Client: The target is a type II toxin-antitoxin system HicB family antitoxin from Alphaproteobacteria.

Target sequence: MKVREYLSIPYLLEAQAVERDGRWTRRLRYPELGSVAAEHDDVEVALVELERARITEVMRRLRAGDPPPVPRRPLETTDQGWWARHLGLGALVEGQLDREGAELAGR

Starting antibody Fv: VH: QVQLVQSGAEVKKPGASVKVSCKASGYYFTVLNINWVRQAPGQGLEWMGEINPKEGNTYYDEKFQGRVTMTRDTSISTAYMELSRLRSDDTAVYYCARINLLQGPGLAYWGQGTTVTVSS VL: DIQMTQSPSFLSASVGDRVTITCRASQSISNQLAWYQQKPEKAPKRLIYKASNLQSGVPSRFSGSGSGTEFTLTISSLQPEDFATYYCQQSDSLPMTFGQGTKLEIK

Predicted structure:
């Protein structure tokens, strides 16, 4: 399975309202990917931070030789290269997207 | 409501620099990249590059590498594009733009444009 | 870099006409294509995203189709306010690139 395919797995998104110091925020999580979560009162902020965390965690697991779970088939129309660069993570994925995930392990 | 408001028109001589500002409102400025696009008179649209406002990292089209600098000031939600060593063919309208996160890639929100005229 | 080629460069038509503008990418961009309308001295306005999705507030006479390398913008019944220049743009990879434009004029 290629790196781009691991980054295209549609994990279940959980969302909840959380009260902190008398203010309500939105907490978004990918529980299938461990403790990947983000919290903010603005949905765009929470989504961007969650997506940064997802990509970072997937790449971390692949490099550690502990590939992320594959509960569903990867989405075929997702451009993860563009998305990672948009999120400021271009250096993390540069040159890796078409490699097999197993090739990152032990490096 | 997302708004991108740009600085006013500029007239410059060849060899000078210009710095165009783009003030964002209606969203959290650091969340999404600001893109810069220019259009010379009677010509098409030309993408110049982008900046991530949170991290400050940039990607420039190779045509502008070495002449363009994109920066931001997060305290006033403002992005900047500076083009140095100006030439007459840098005369153009310069736009800032960003995506709509829920609609994916592509430039959904545009500033009003800043006319930069480079003449001797 | 991905080159985007529009055709025609100029189009003369009458109110009520059906018009078609095509855009070709030098390599596959999947569905990562947008269409823009630009009137004189105004910023571009996005009409279509992801090849075929109509932007909210854009009249239903506008439609987009295509995938891969060939894309089409169609205006089913031309209105007076549709006389403008139209651009396609790929967002599959950096640098993002635009077609050269199609100027639509009243006959």
């Amino acid at each position: 399975m290629k790196v781009r395919e691991y980054l295209s797995i549609p994990y279940l998104l959980e969302a909840q309202a959380v009260e902190r110091d008398g203010r309500w925020t939105r907490r978004l999580r990918y529980p299938e990917l461990g403790s990947v979560a983000a919290e903010h009162d603005d949905v765009e902020v929470a989504l961007v931070e969650l997506e940064r965390a997802r990509i970072t965690e997937v790449m971390r697991r692949l490099r550690a030789g502990d590939p992320p779970p594959v509960p569903r088939r990867p989405l075929e129309t997702t451009d993860q290269g563009w998305w990672a660069r948009h999120l400021g993570l271009g250096a993390l994925v540069e040159g890796q997207l078409d490699r097999e995930g197993a090739e990152l392990a032990g490096r | 409501q997302v708004q991108l408001v740009q600085s006013g028109a500029e007239v410059k001589k060849p060899g000078a620099s210009v710095k165009v500002s783009c003030k964002a409102s209606g969203y959290y400025f650091t969340v999404l990249n600001i893109n810069w696009v220019r259009q010379a008179p009677g010509q098409g649209l030309e993408w110049m590059g982008e900046i991530n406002p949170k991290e400050g990292n940039t990607y420039y089209d190779e045509k502008f590498q070495g002449r363009v600098t994109m920066t931001r000031d997060t305290s006033i939600s403002t992005a900047y594009m500076e083009l140095s060593r100006l030439r007459s063919d840098d005369t153009a309208v310069y736009y800032c733009a960003r995506i709509n996160l829920l609609q994916g890639p592509g430039l959904a929100y545009w500033g009003q444009g800043t006319t930069v005229t480079v003449s001797s | 870099d991905i080159q985007m080629t529009q055709s025609p460069s100029f189009l003369s038509a009458s109110v009520g006409d059906r018009v078609t503008i095509t855009c070709r990418a030098s390599q596959s961009i999947s569905n990562q294509l947008a269409w823009y309308q630009q009137k004189p001295e105004k910023a571009p306005k996005r009409l279509i995203y992801k090849a075929s999705n109509l932007q909210s507030g854009v009249p239903s006479r506008f439609s987009g189709s295509g995938s891969g390398t060939e894309f089409t913008l169609t205006i089913s019944s031309l209105q007076p306010e549709d006389f403008a220049t139209y651009y396609c743009q790929q967002s599959d990879s950096l640098p993002m690139t635009f077609g050269q434009g199609t100027k639509l004029e009243i006959k």

Consultant: All structures and binding effects discussed here are computed, not measured.

Client: Numbering sequentially along each chain, the first candidate swaps heavy-chain asparagine 52 to aspartate. What happens?

Consultant: The starting antibody has no reliable placement on the target, so Asn52's contacts are unknown. The swap is predicted to impair binding, with no dependable structure to say why.

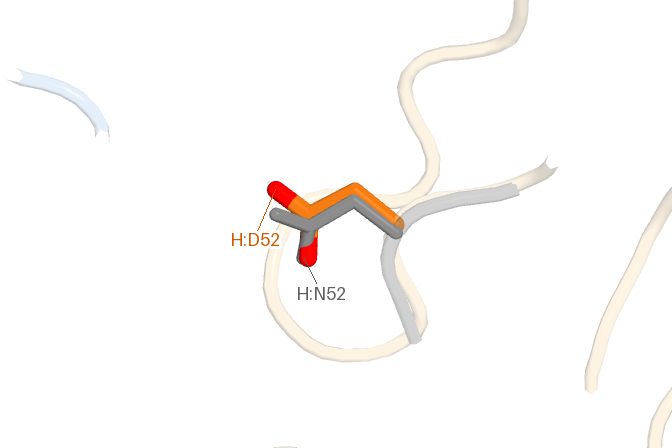
Heavy-chain asparagine 52 to aspartate, with the old binder laid onto the new pose, the old side chain gray, the new one orange and no target residue (otherwise blue) near enough to draw. These views use one predicted model apiece and draw its polar contacts as dashes; only those that persist from model to model count as bonds in the text.

Client: And heavy-chain isoleucine 99 to phenylalanine?

Consultant: This CDR-H3 residue's partners are also unknown. Predicted affinity is about unchanged, and the placement stays uncertain.

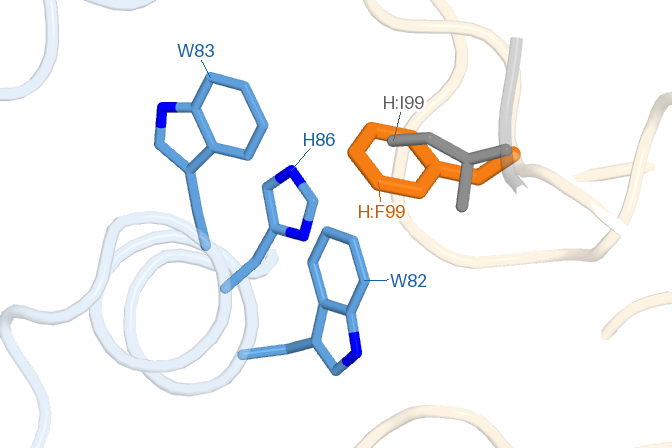
Heavy-chain isoleucine 99 to phenylalanine, with target Trp82, Trp83 and His86.

Client: Heavy-chain leucine 32 to arginine?

Consultant: Leu32 lies in CDR-H1, its contacts unresolved. The candidate scores below the parent sequence, and no trustworthy pose explains it.

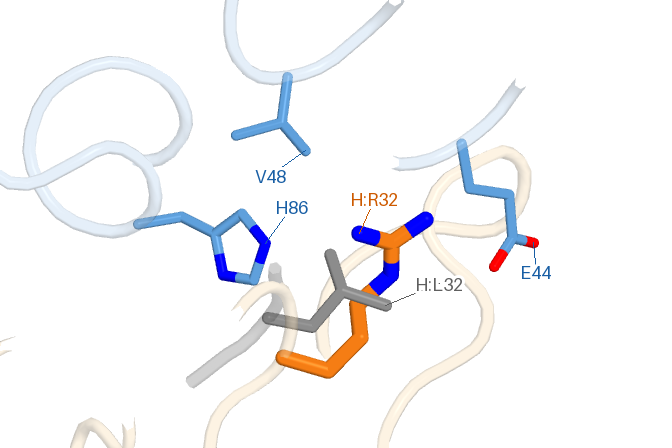
Heavy-chain leucine 32 to arginine, with target Glu44, Val48 and His86.

Client: What about heavy-chain asparagine 57 to threonine?

Consultant: No contacts can be assigned to this CDR-H2 residue. The candidate scores about level and remains poorly placed, so the parent sequence stays.

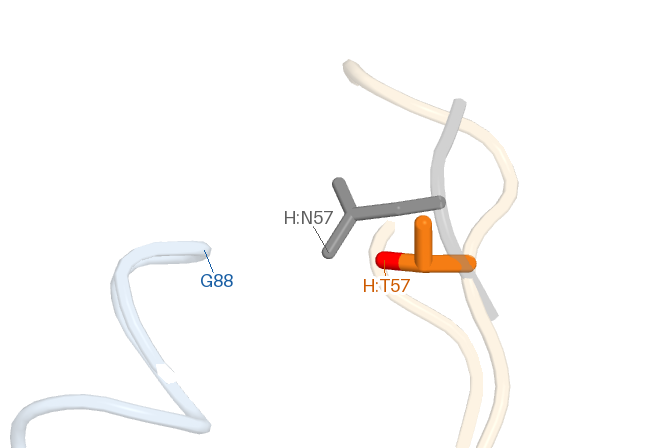
Heavy-chain asparagine 57 to threonine, with target Gly88.

Client: Light-chain leucine 94 to aspartate?

Consultant: Leu94, in CDR-L3, has no defined partners either. This swap is predicted to improve binding and joins the parent sequence. A credible pose emerges, in which Asp94 forms a salt bridge with target Arg85 and both hydrogen-bonds to and rests against target Trp82. Leucine can make neither polar interaction, so the carboxylate probably helps anchor the antibody to this helix.

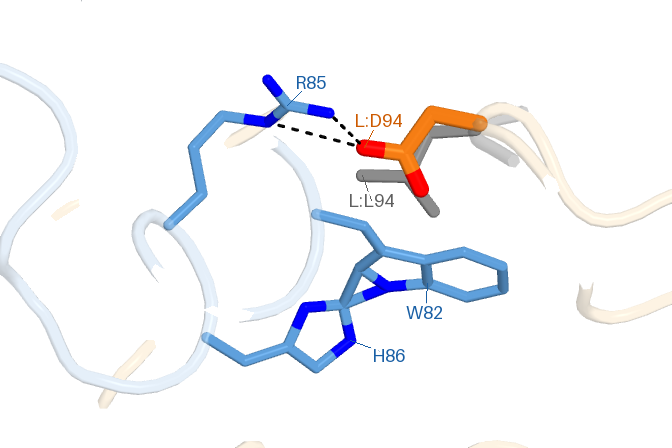
Light-chain leucine 94 to aspartate, the old binder laid onto the new pose, with target Trp82, Arg85 and His86.

Client: How does heavy-chain lysine 54 to histidine fare?

Consultant: Lys54, in CDR-H2, makes a salt bridge with target Glu49, though the target's positive Arg52 is close. Predicted affinity is lower with histidine, and the pose becomes uncertain. Shorter and mostly neutral, histidine likely cannot maintain the charge pair.

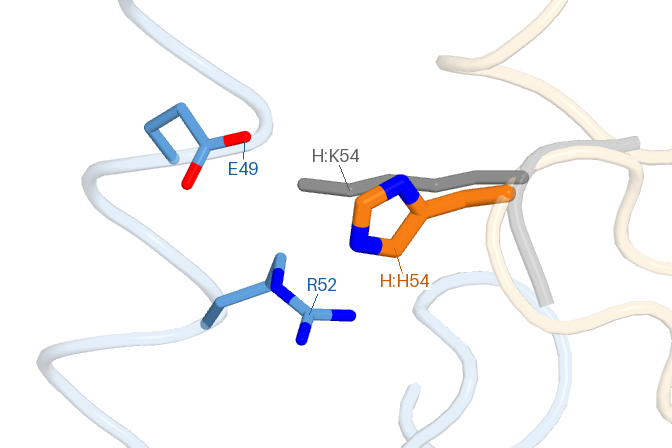
Heavy-chain lysine 54 to histidine, with target Glu49 and Arg52.

Client: Light-chain aspartate 92 to tyrosine?

Consultant: Asp92, in CDR-L3, only grazes Thr77 and Asp79 in a target loop. The candidate scores above the parent sequence and replaces it. Tyr92 makes a backbone-to-backbone hydrogen bond with target Asp79. That bond does not require tyrosine, but removing a negative charge beside Asp79 may let the loops approach.

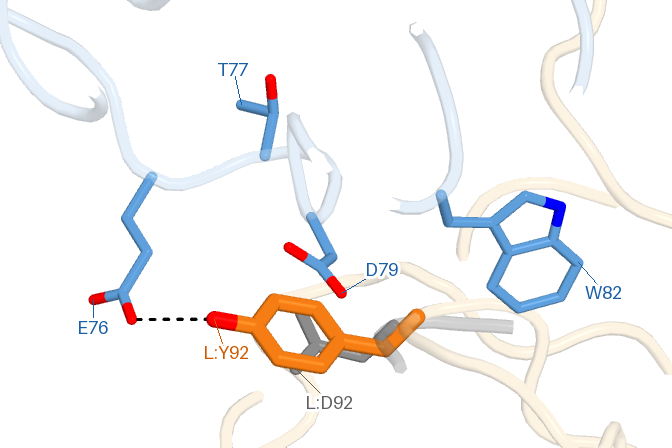
Light-chain aspartate 92 to tyrosine, with target Glu76, Thr77, Asp79 and Trp82.

Client: Heavy-chain tyrosine 59 to methionine?

Consultant: Tyr59, in CDR-H2, lies against target Arg85. Predicted affinity hardly moves, and tyrosine stays. Methionine merely brushes target Trp82, suggesting that the ring's contact with Arg85 is dispensable.

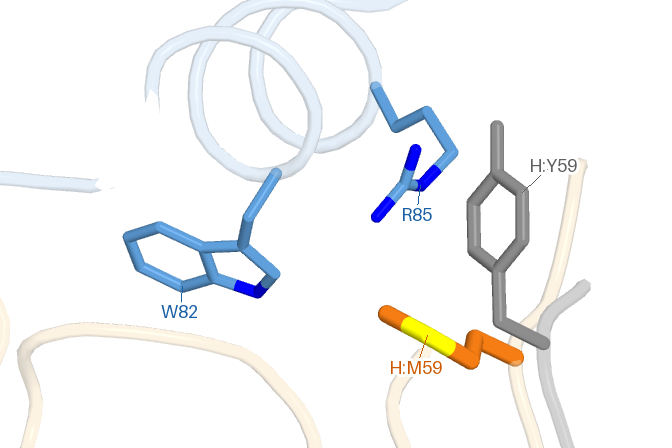
Heavy-chain tyrosine 59 to methionine, with target Trp82 and Arg85.

Client: And heavy-chain tyrosine 28 to phenylalanine?

Consultant: Tyr28, in CDR-H1, sits against target His40, Asp42 and Val45. The two versions score about alike, so the swap is not kept. Phenylalanine retains those contacts, implying that the hydroxyl adds little here.

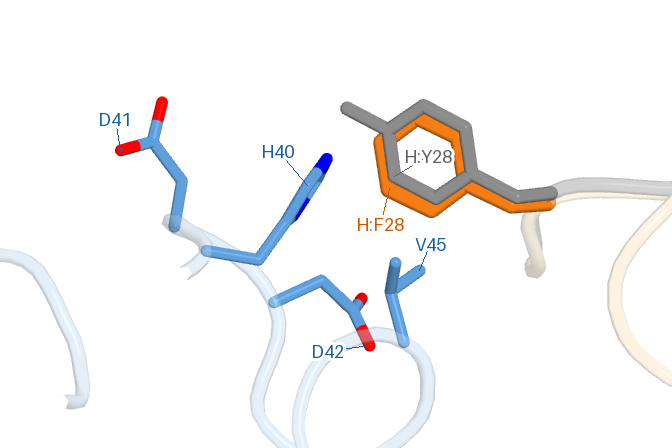
Heavy-chain tyrosine 28 to phenylalanine, with target His40, Asp41, Asp42 and Val45.

Client: What does heavy-chain asparagine 52 to tryptophan do?

Consultant: In the current parent sequence, this CDR-H2 asparagine hydrogen-bonds to the backbone of target His86. The swap is predicted to weaken binding. Tryptophan trades that bond for packing against target Leu87 and Gly88, and heavy-chain Lys54 no longer sits near target Arg52. Since aspartate also scores lower, the site may need a small hydrogen-bond donor.

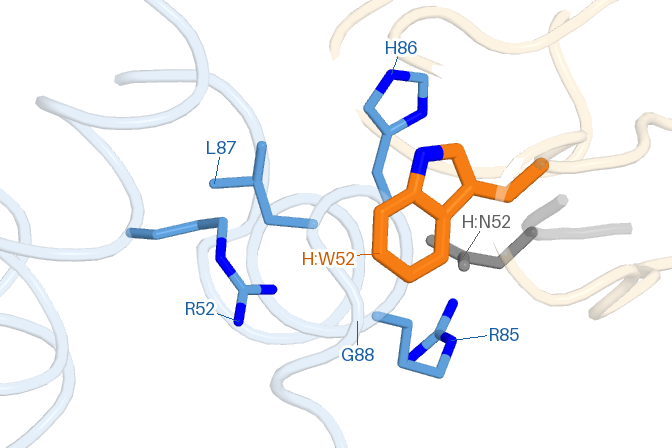
Heavy-chain asparagine 52 to tryptophan, with target Arg52, His86, Leu87 and Gly88.

Client: Heavy-chain leucine 101 to glutamine?

Consultant: Leu101, in CDR-H3, nestles among the target's helical residues Glu44, Leu47, Val48 and Trp83. Glutamine scores below it. The Val48 contact disappears while the others remain, and a polar amide probably suits this largely hydrophobic patch less well.

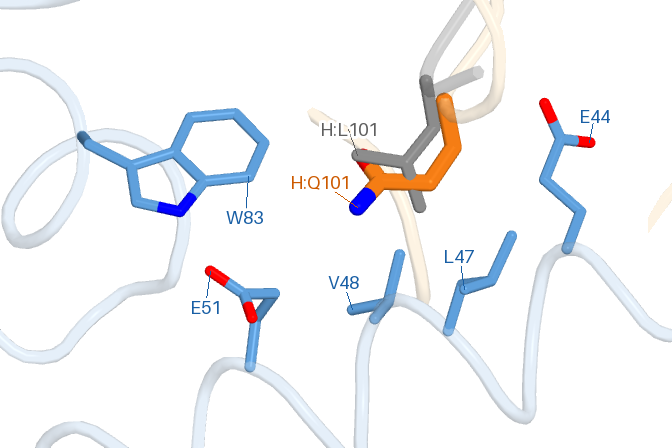
Heavy-chain leucine 101 to glutamine, with target Glu44, Leu47, Val48 and Trp83.

Client: Light-chain serine 93 to glycine?

Consultant: Ser93, in CDR-L3, leans on target Asp79. Predicted binding is much the same, so serine remains. Glycine scarcely reaches Asp79, but heavy-chain Glu50 gains a salt bridge with target Arg85, heavy-chain Pro105 meets target Thr78, and light-chain Ser30 meets target Glu76. These shifts may offset the loss.

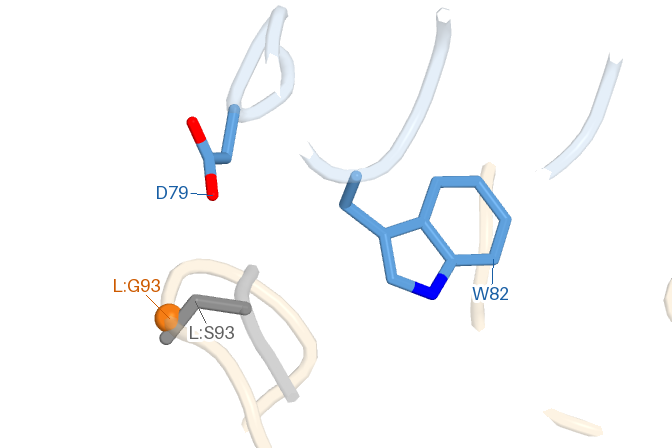
Light-chain serine 93 to glycine, with target Asp79 and Trp82.

Client: How about heavy-chain proline 105 to threonine?

Consultant: Pro105, in CDR-H3, rests on target Trp82. The swap is predicted to strengthen binding and is carried forward. Threonine contacts both Trp82 and Trp83. Elsewhere, heavy-chain Tyr28 gains a hydrogen bond to target Asp41, while light-chain Ser30 and Tyr92 settle against target Thr77 and Asp79, respectively. Releasing proline's backbone constraint may let the antibody seat more closely.

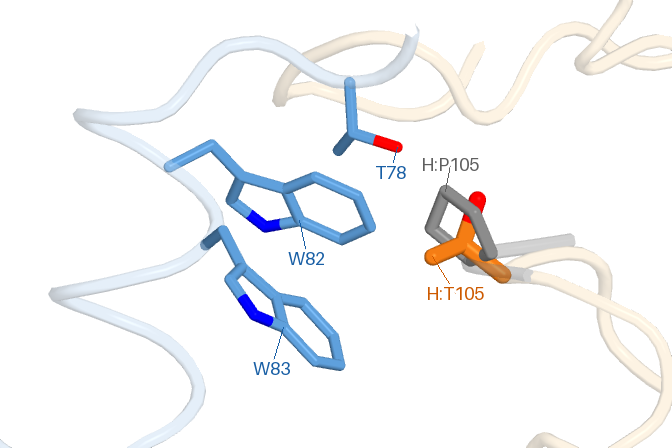
Heavy-chain proline 105 to threonine, with target Thr78, Trp82 and Trp83.

Client: Light-chain serine 30 to threonine?

Consultant: Ser30, in CDR-L1, contacts target Thr77. Predicted affinity is essentially level, and the parent sequence stands. Threonine keeps the contact and adds a hydrogen bond to Thr77's backbone, while light-chain Tyr92 gains one to target Glu76. Such bonds may do little more than replace bonds to water.

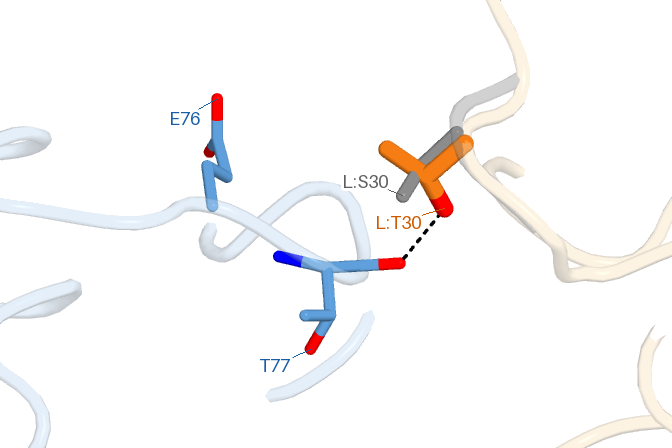
Light-chain serine 30 to threonine, with target Glu76 and Thr77.

Client: And light-chain tyrosine 92 to aspartate?

Consultant: Tyr92 now lies along target Thr77, Thr78 and Asp79, retaining its backbone bond to Asp79. Restoring aspartate scores far below the parent sequence. Asp92 only skims Thr77 and Asp79, and light-chain Gln32 loses its hydrogen bond to Thr77's backbone. Heavy-chain Thr105 loses target Trp83, and heavy-chain Leu101 trades target Val48 for Glu44. A hydrogen bond gained between light-chain Asp94 and target Trp82 does not compensate. Lost ring packing and repulsion from the acidic loop probably unsettle the wider interface.

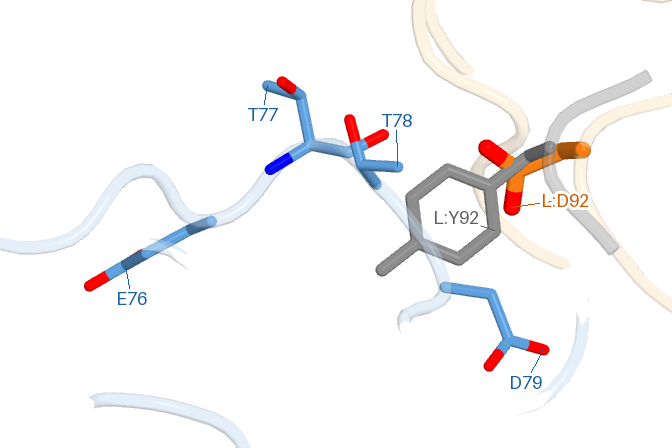
Light-chain tyrosine 92 to aspartate, with target Glu76, Thr77, Thr78 and Asp79.

Client: Heavy-chain leucine 32 to tyrosine?

Consultant: Leu32 now makes only glancing contact with target Glu44 and Val48. Predicted affinity is much lower with tyrosine, even though it presses against Glu44 and hydrogen-bonds to it. Heavy-chain Asn52, Ile99 and Leu102 also gain packing, but heavy-chain Asn33 loses a hydrogen bond to target His86, and light-chain Ser30 loses target Thr77. Since arginine also scores lower, a larger side chain here may displace better interactions.

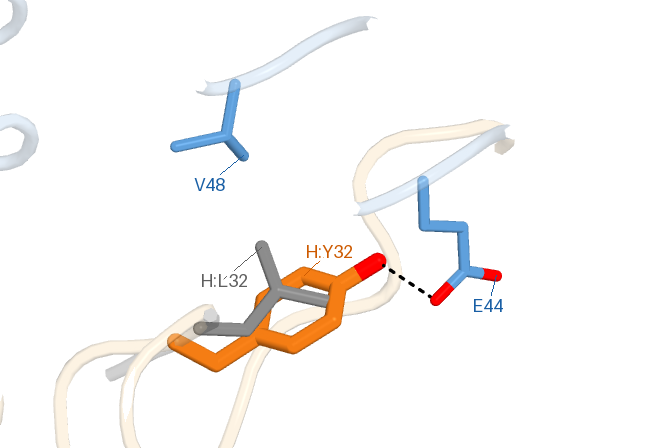
Heavy-chain leucine 32 to tyrosine, with target Glu44 and Val48.

Client: Which candidate ranks highest overall?

Consultant: The one combining light-chain leucine 94 to aspartate, light-chain aspartate 92 to tyrosine and heavy-chain proline 105 to threonine. It scores far above the start, with a confidently modelled interface.

Its sequence: VH: QVQLVQSGAEVKKPGASVKVSCKASGYYFTVLNINWVRQAPGQGLEWMGEINPKEGNTYYDEKFQGRVTMTRDTSISTAYMELSRLRSDDTAVYYCARINLLQGTGLAYWGQGTTVTVSS VL: DIQMTQSPSFLSASVGDRVTITCRASQSISNQLAWYQQKPEKAPKRLIYKASNLQSGVPSRFSGSGSGTEFTLTISSLQPEDFATYYCQQSYSDPMTFGQGTKLEIK

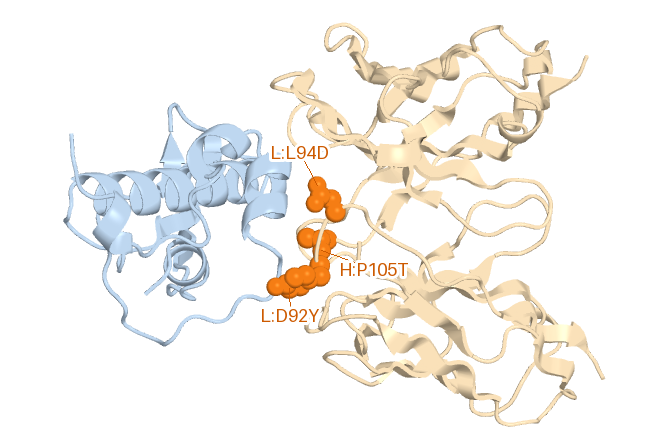
The whole final complex, with the target pale blue, the binder pale orange and side chains that differ from the start as orange spheres.

Client: So what does this target want from a binder?

Consultant: The predictions favor a carboxylate at light-chain 94, facing target Arg85 and Trp82, and an uncharged aromatic, tyrosine, at light-chain 92 along the acidic loop. In the heavy chain, they favor threonine over proline at 105 beside the target's paired tryptophans, hydrophobic leucine at 101 against target Leu47, Val48 and Trp83, a small amide at 52 for target His86, and a positive charge at 54 for target Glu49.

The modelled interface also includes hydrogen bonds from heavy-chain Asn33 and Glu50 to target His86 and a salt bridge from heavy-chain Arg98 to target Glu44, though no swap tests them directly. Heavy-chain 28, 57, 59 and 99 and light-chain 30 and 93 tolerate the swaps tried, with 57 and 99 judged without a reliable pose.

The predictions argue against aspartate at light-chain 92 and, in the heavy chain, against extra bulk at 32, aspartate or tryptophan at 52, histidine at 54 and a polar amide at 101. Added contacts alone do not ensure higher predicted affinity, particularly when existing ones are lost.